# Mutating a nanobody against an LprI family protein

The target was a protein of the LprI lysozyme inhibitor family, from Verrucomicrobiaceae. The site was a largely helical surface that mixed nonpolar side chains with several glutamates.

Target sequence: MSIRPLFFSTLLLAGTIAPSSAQTQQEMNAEAVAAFTKADKELNEVYAKVLDVLDDEAKEKLKRSQRAWVLFRDSEADFRADAEARGGSMWPLVHEGIRASLTQERVKALKQYLIEDKEK

Starting nanobody (VHH): EVQLVESGGGVVQPGGSLRLSCVASRITVGNHFMAWYRQTPGNQRDWLATIASSGRPFYADSVKGRFTVSRDNAKNTVYLQMNSLRPEDTALYYCRDINRLYWGQGTLVTVSS

Modelled complex:
């Protein structure tokens, strides 16, 4: 028996969280943009390396997969940021943070195609 | 699923100190923006501090100079060191992963005057 409906209700009321000062929030947003920018750069590097080891048919499949994934990443960040902070000063921080996190996960997934099997 | 477990709350006299801990599972705290909030009955949750993935900390004006957010990546744990506690710091304290919409259950801090 779970007595935790409050957690879901709290998330629905994300707009009730008191805002930070404007300067502090702007700096946190910039940190989140920097975190995304770093992850995105790494993704582009790993993606290029994976393309280099694929044949032409697999390259086209990965390109299509990556385009769909980028749309998913940004749409998911829009949705999650709205659920937490629509219209609030925290929205950019949450949005960019989610984009960074999803991008880091994609980097990890793509790196698997570059790992040589040490046991075979 | 992500789980955040806060601990370290308790009863303390004004001017005292406490260190709160937030142990995370299924995420790497060093890759996320982790934050502390608090809530009193009938009020909104107030943001207190954030530690960015870079390790850079940020504080609300109300706690700057008294509270310090930090982390230990080896233990996958975020801390809130609270010094010079005042009766108005009495609240339920929550850890939050900003990159994901998760909250802990909270840990109660009571500063009795």
């Amino acid at each position: 028996m779970s007595i935790r409906p409050l957690f879901f209700s709290t998330l629905l009321l994300a707009g009730t969280i008191a805002p930070s000062s404007a300067q502090t929030q702007q700096e946190m947003n910039a940190e989140a943009v920097a975190a995304f920018t770093k992850a995105d750069k790494e993704l582009n590097e790993v993606y290029a390396k994976v393309l280099d080891v694929l044949d032409d048919e697999a390259k086209e499949k990965l390109k299509r997969s990556q385009r769909a994934w980028v749309l998913f990443r940004d749409s998911e960040a829009d949705f999650r940021a709205d659920a937490e902070a629509r219209g609030g000063s925290m929205w950019p921080l949450v949005h960019e943070g989610i984009r960074a996190s999803l991008t880091q996960e994609r980097v990890k997934a793509l790196k698997q195609y570059l790992i040589e099997d040490k046991e075979k | 699923e992500v789980q955040l477990v806060e601990s370290g709350g308790g009863v303390v006299q004004p001017g005292g100190s406490l260190r709160l801990s937030c142990v995370a599972s299924r995420i790497t705290v060093g890759n996320h923006f982790m934050a502390w909030y608090r809530q009193t009955p009938g009020n909104q949750r107030d943001w207190l501090a954030t530690i960015a993935s870079s390790g850079r900390p940020f504080y609300a004006d109300s706690v700057k100079g008294r509270f310090t957010v930090s982390r230990d990546n080896a233990k996958n744990t975020v801390y809130l060191q609270m010094n010079s506690l005042r009766p108005e710091d009495t609240a339920l304290y929550y850890c939050r992963d900003i990159n994901r919409l998760y909250w802990g259950q909270g840990t109660l801090v009571t500063v009795s005057s």

Every structure here, like every gain, loss or neutral result, was computed rather than measured. Residues are numbered sequentially along each chain, not by an antibody scheme. Each step mutated the parent sequence, the best nanobody so far, and mutations were carried forward only where stated.

## Step 1: F58I

Phe58 in CDR2 lay against target Thr24, Glu27, Met28 and Glu31. With isoleucine in its place, the nanobody was predicted to bind far more weakly. No reliable pose emerged, suggesting that a smaller, branched side chain could not replace the broad ring along this helix.

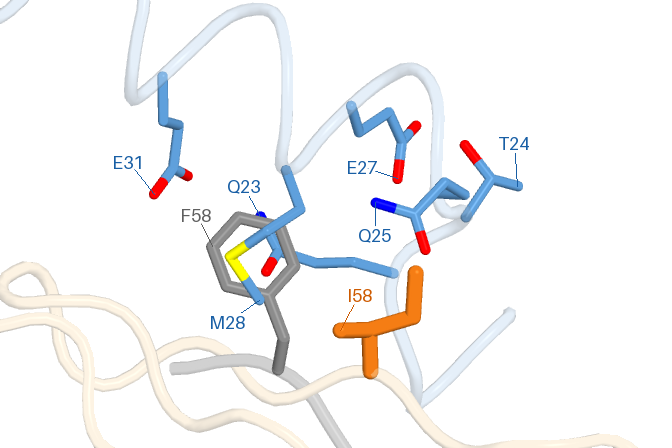
F58I beside target Thr24, Glu27, Met28 and Glu31, with the old side chain gray, the new one orange and target residues blue. Dashes in these pictures mark polar contacts in a single prediction; only those that persist from model to model count as bonds in the text.

## Step 2: F33R+S53R+S54T

Phe33 in CDR1 contacted target Glu31, Ala32 and Leu93. In CDR2, Ser53 grazed target Ala35 and Ser54 hydrogen-bonded to target Glu31. Mutating all three was predicted to be very harmful. The nanobody could not be placed with confidence, and this step alone could not apportion the blame.

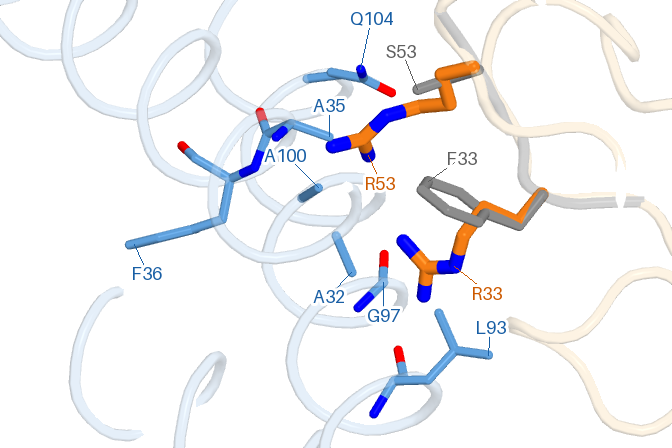
F33R and S53R overlaid on the parent pose, near target Ala32, Ala35 and Leu93.

## Step 3: Y102D

Tyr102 in CDR3, which made no lasting target contact, became aspartate. The modelled interface was essentially unchanged. Aspartate also stayed clear of the target, which probably explains the tolerance.

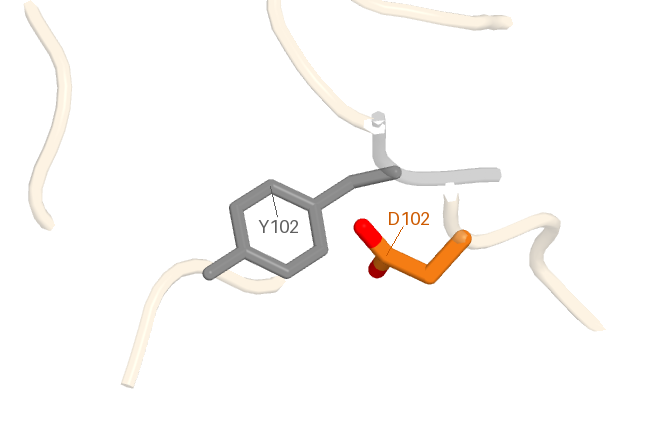
Y102D, with the parent overlaid on the new pose and no target residue close enough to draw.

## Step 4: S54F

Phenylalanine replaced Ser54, removing the hydroxyl group beside target Glu31. Predicted binding weakened. The ring reached target Ala34, Ala35 and Lys38, but this packing apparently did not repay the lost hydrogen bond.

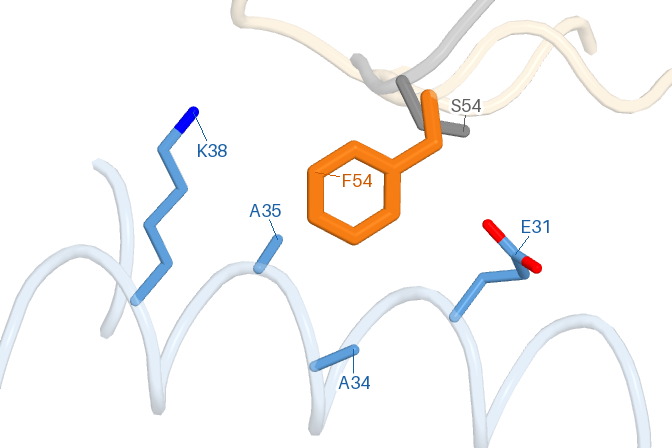
S54F near target Glu31, Ala34, Ala35 and Lys38.

## Step 5: L101G

Leu101 in CDR3 rested against target Glu84. Cutting it back to glycine was predicted to be harmless. Glycine made no persistent contact, so the leucine seemed to contribute little at this stage.

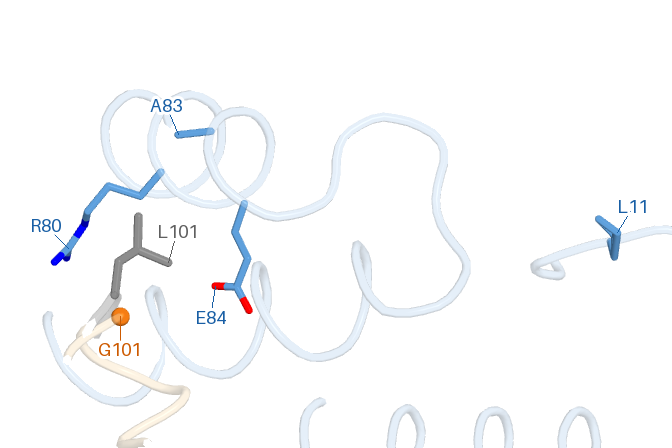
L101G near target Arg80, Ala83 and Glu84.

## Step 6: F33R

Phe33, lying against target Glu31, Ala32 and Leu93, was now changed to arginine on its own. The modelled interface deteriorated sharply, leaving no dependable pose. A charge beside the target's leucine was probably costly, and this mutation could have sufficed for the loss in step 2.

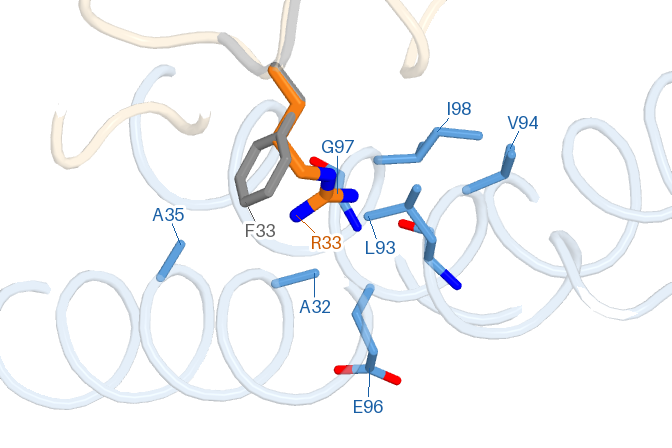
F33R overlaid on the parent pose, near target Ala32, Leu93 and Val94.

## Step 7: N31P+F33M+T50G

In CDR1, Asn31 only brushed target Gln104, while Phe33 met target Glu31, Ala32 and Leu93. Thr50 in CDR2 touched target Met28. With all three mutated, the modelled interface improved, and the variant became the parent sequence.

The nanobody shifted, setting Pro31 against target Gln104 and Met33 against target Met28 and Leu93, while Gly50 made no lasting contact. Binder Arg56 gained packing against target Glu27, whereas binder Trp47 and Arg96 lost theirs against target Thr24 and Glu84, respectively. Proline may have stiffened the loop and glycine may have made room, but no mutation could be credited alone.

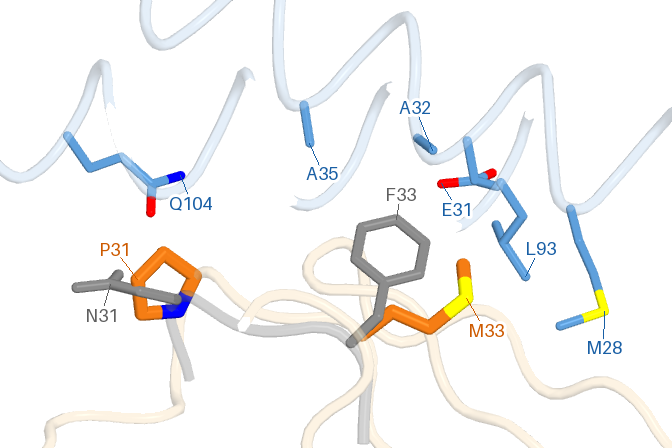
F33M and N31P with target Met28, Leu93 and Gln104.

## Step 8: P31L

The new Pro31, resting on target Gln104, was exchanged for leucine. This variant was predicted to bind more weakly. The pose moved, and a hydrogen bond from the Leu31 backbone to that glutamine replaced the packing. Proline's compact, rigid ring probably suited the loop better.

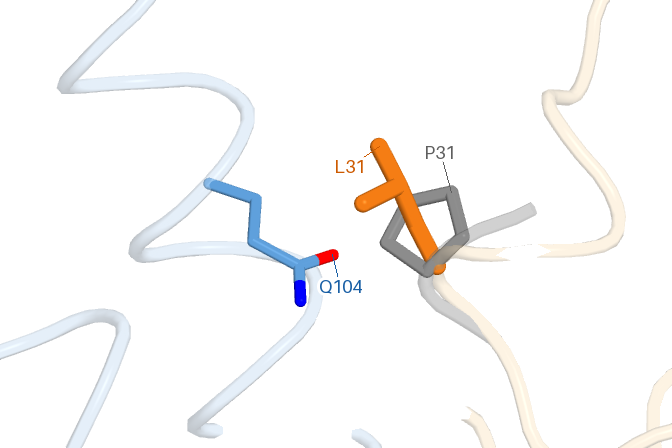
P31L beside target Gln104.

## Step 9: N99R

Asn99 in CDR3 sat against target Gly97 and hydrogen-bonded to its backbone. Arginine here was predicted to be severely harmful. No trustworthy pose remained, perhaps because the close approach to a helical glycine left little room for a long, charged side chain.

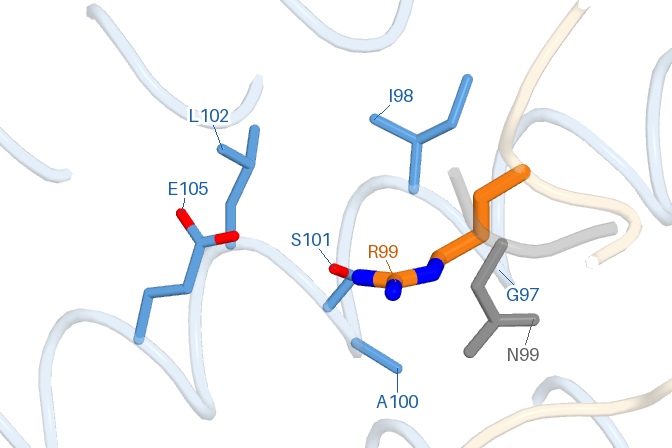
N99R overlaid on the parent pose, near target Gly97, Ser101 and Glu105.

## Step 10: N99W

Tryptophan was next to replace Asn99 against target Gly97. The modelled interface deteriorated, though less than with arginine. The indole spread over target Ala32, Ala35, Gly97 and Ala100, and binder His32 and Arg100 gained hydrogen bonds to target Gln104 and Ser101, respectively. However, the bond to the glycine's backbone disappeared, as did packing of binder Arg56 on target Glu31. The added surface seemingly offset only part of the disturbance.

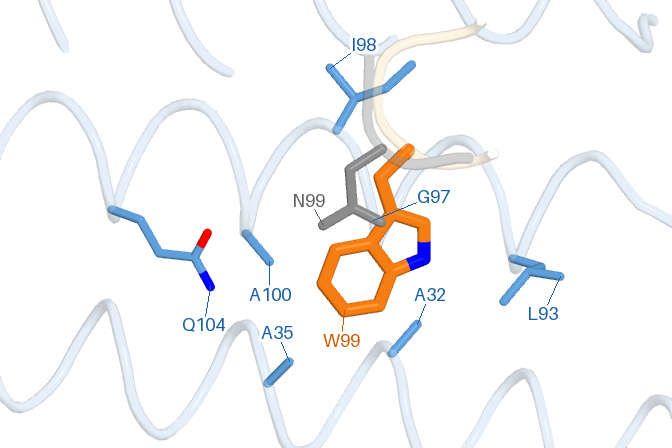
N99W among target Ala32, Ala35, Gly97 and Ala100.

## Step 11: N99H

The same Asn99, partner of target Gly97, became histidine. Predicted binding fell steeply. In a shifted pose, histidine touched target Gly97 and Ile98 without the hydrogen bond. All three replacements were larger than asparagine, pointing to a preference for a compact polar residue, although size alone did not explain their order.

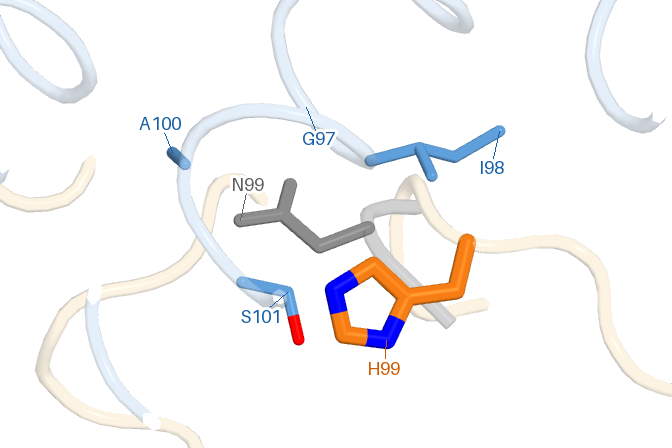
N99H near target Gly97, Ile98 and Ser101.

## Step 12: R100M

Arg100 in CDR3 formed a salt bridge with target Glu105 but also lay near the positive target Arg80. Methionine left predicted binding about level. It leaned on target Ser101, to which binder His32 and Asn99 gained hydrogen bonds. Losing an attraction and a repulsion together may have balanced out.

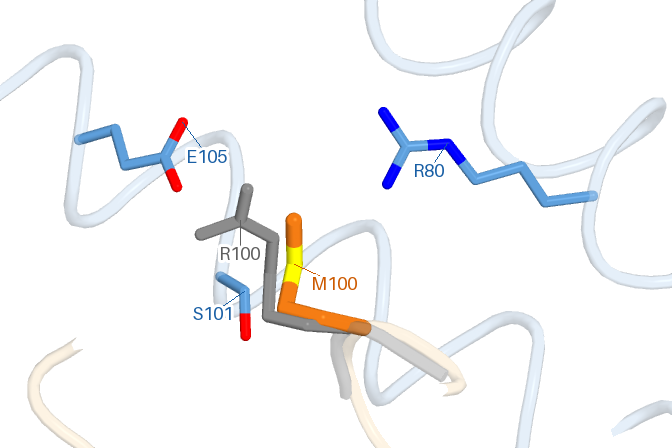
R100M with target Arg80, Ser101 and Glu105.

## Step 13: S53Y

Ser53, in only glancing contact with target Ala35, became tyrosine. The modelled interface deteriorated badly, and the nanobody's placement became uncertain. The ring may have been too bulky, since a light contact need not mean spare room.

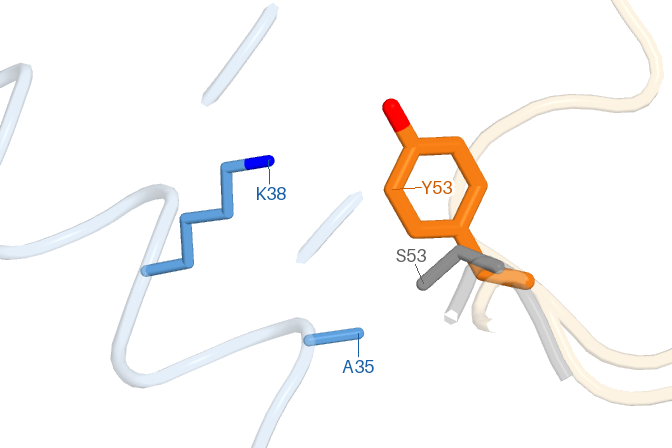
S53Y near target Ala35 and Lys38.

## Step 14: R96H

Histidine replaced Arg96 in CDR3, which had formed a salt bridge with target Glu84. The variant was predicted to bind more tightly and became the parent sequence. His96 hydrogen-bonded to the same glutamate, while binder Asn99 lost its bond to the target Gly97 backbone. These contacts did not readily explain the gain, although a shorter, mostly neutral side chain may be cheaper to bury.

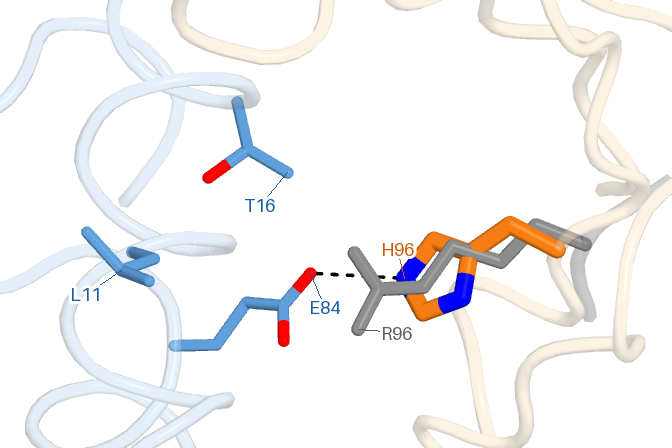
R96H with target Leu11, Thr16 and Glu84.

## Step 15: V29I

Val29 in CDR1 had no stable contact with the target. Enlarging it to isoleucine was predicted to be harmless, presumably because the new side chain also stayed outside the interface.

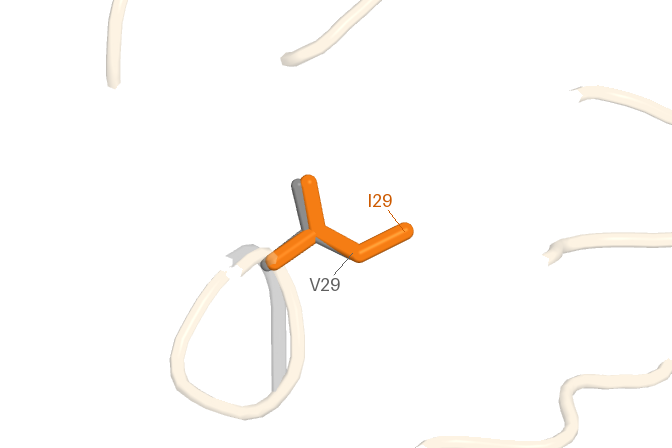
V29I, with no target residue near enough to draw.

## Step 16: M33F

Met33, against target Met28 and Leu93, was returned to the original phenylalanine. The reversion was predicted to be helpful and was kept in the parent sequence. The ring held the same partners, and binder Asn99 regained its hydrogen bond to the target Gly97 backbone. A rigid ring probably filled this nonpolar patch better, illustrating that a mutation inherited in a group is worth retesting alone.

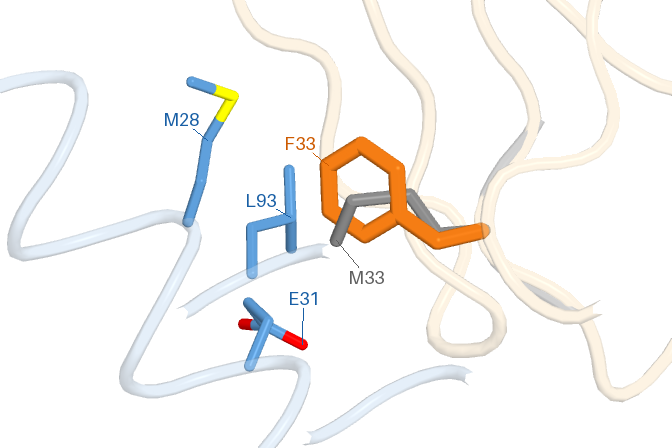
M33F with target Met28, Glu31 and Leu93.

## Step 17: I98F

Binder Ile98 in CDR3 nestled against target Leu93 and Val94. With phenylalanine there, the modelled interface held steady. The ring additionally reached target Met90, and binder Asp61 gained a hydrogen bond to target Ser20. Either hydrophobic residue appeared adequate, and the extra contacts brought no clear benefit.

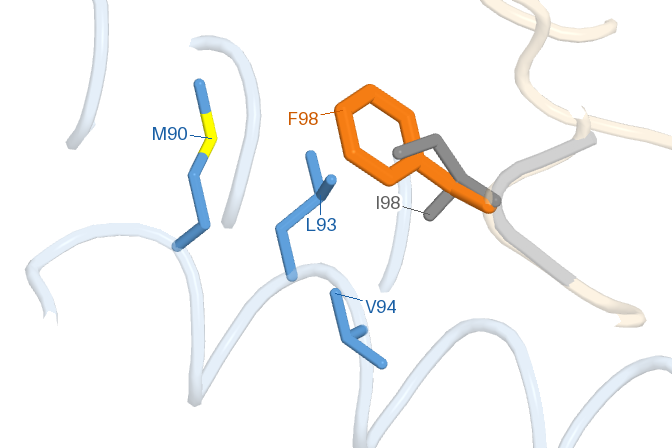
I98F beside target Met90, Leu93 and Val94.

## Step 18: F33Y

Tyrosine added a hydroxyl group to Phe33, the ring touching target Met28 and Leu93. The nanobody was predicted to bind much more weakly. Tyr33 kept those partners, but binder Pro31 lost its packing on target Gln104. Target Ser101 also lost its hydrogen bond with the binder's Asn99 backbone and its contact with binder Arg100. As with arginine, a polar group seemed ill suited here, and it may have displaced the neighboring loops.

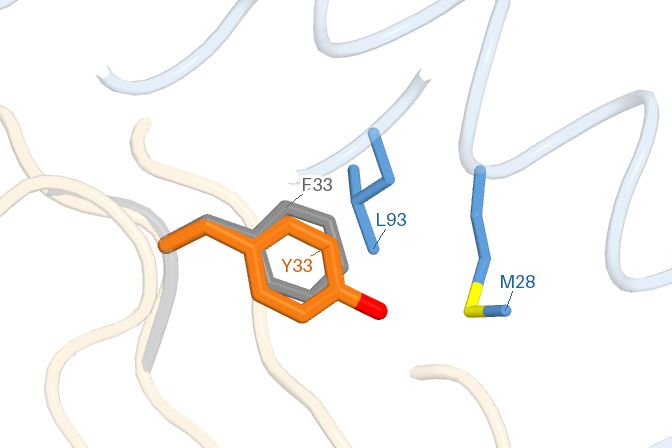
F33Y near target Met28 and Leu93, with the parent overlaid on the new pose.

## Step 19: H32Y+A52L+L101K

His32 in CDR1 skimmed target Ser101 and Gln104, Ala52 in CDR2 abutted target Glu31, and Leu101 in CDR3 now contacted target Arg80, Glu84 and Ile98. Together, the mutations were predicted to be highly harmful. No convincing pose was found. Crowding by Leu52, or repulsion between Lys101 and target Arg80, was plausible, but neither was tested alone.

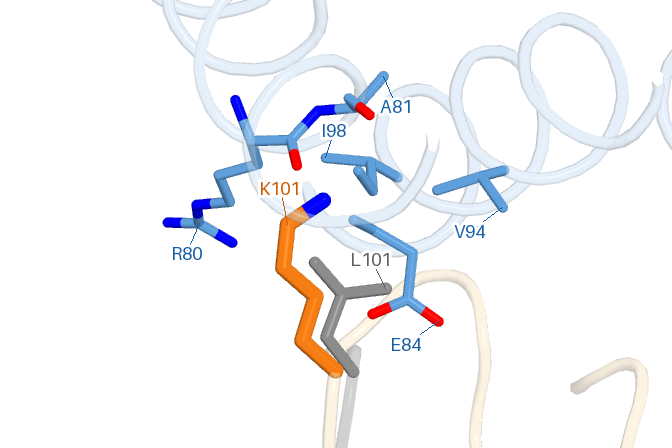
L101K overlaid on the parent pose, near target Arg80, Glu84 and Ile98.

## N31P+T50G+R96H

The best design came from step 16. It carried N31P+T50G+R96H, with Phe33 restored. Its interface was modelled with confidence, and it was predicted to bind far more tightly than the starting nanobody.

Final sequence: EVQLVESGGGVVQPGGSLRLSCVASRITVGPHFMAWYRQTPGNQRDWLAGIASSGRPFYADSVKGRFTVSRDNAKNTVYLQMNSLRPEDTALYYCHDINRLYWGQGTLVTVSS

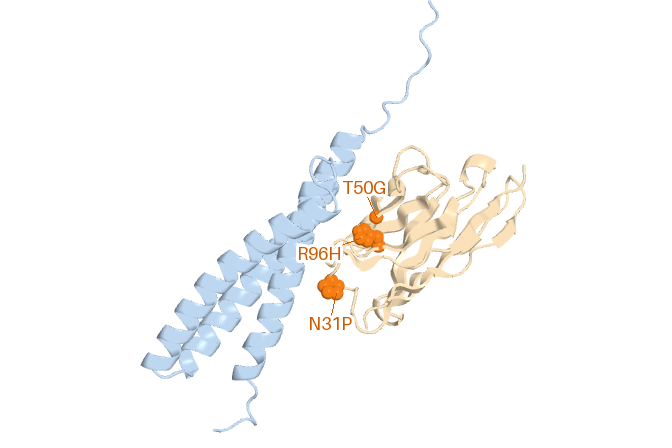
The final complex, with the target pale blue, the binder pale orange and side chains that differ from the start as orange spheres.

The predictions favored a nonpolar center, with binder Phe58 along the helix bearing target Met28, Phe33 spanning target Met28 and Leu93, and isoleucine or phenylalanine at binder position 98. Around it, they favored polar partners for the target's glutamates: Ser54 for Glu31, Arg56 for Glu27 and Glu31, and histidine over arginine at position 96 for Glu84. On the binder, Asn99 was preferred against target Gly97, as was Pro31, introduced alongside Gly50, against target Gln104.

Binder positions 29, 100, 101 and 102 tolerated the single mutations tried. The changes to avoid, according to the predictions, were a charge or hydroxyl at position 33, loss of the ring at 58, leucine at 31, and bulky side chains at 53, 54 or 99.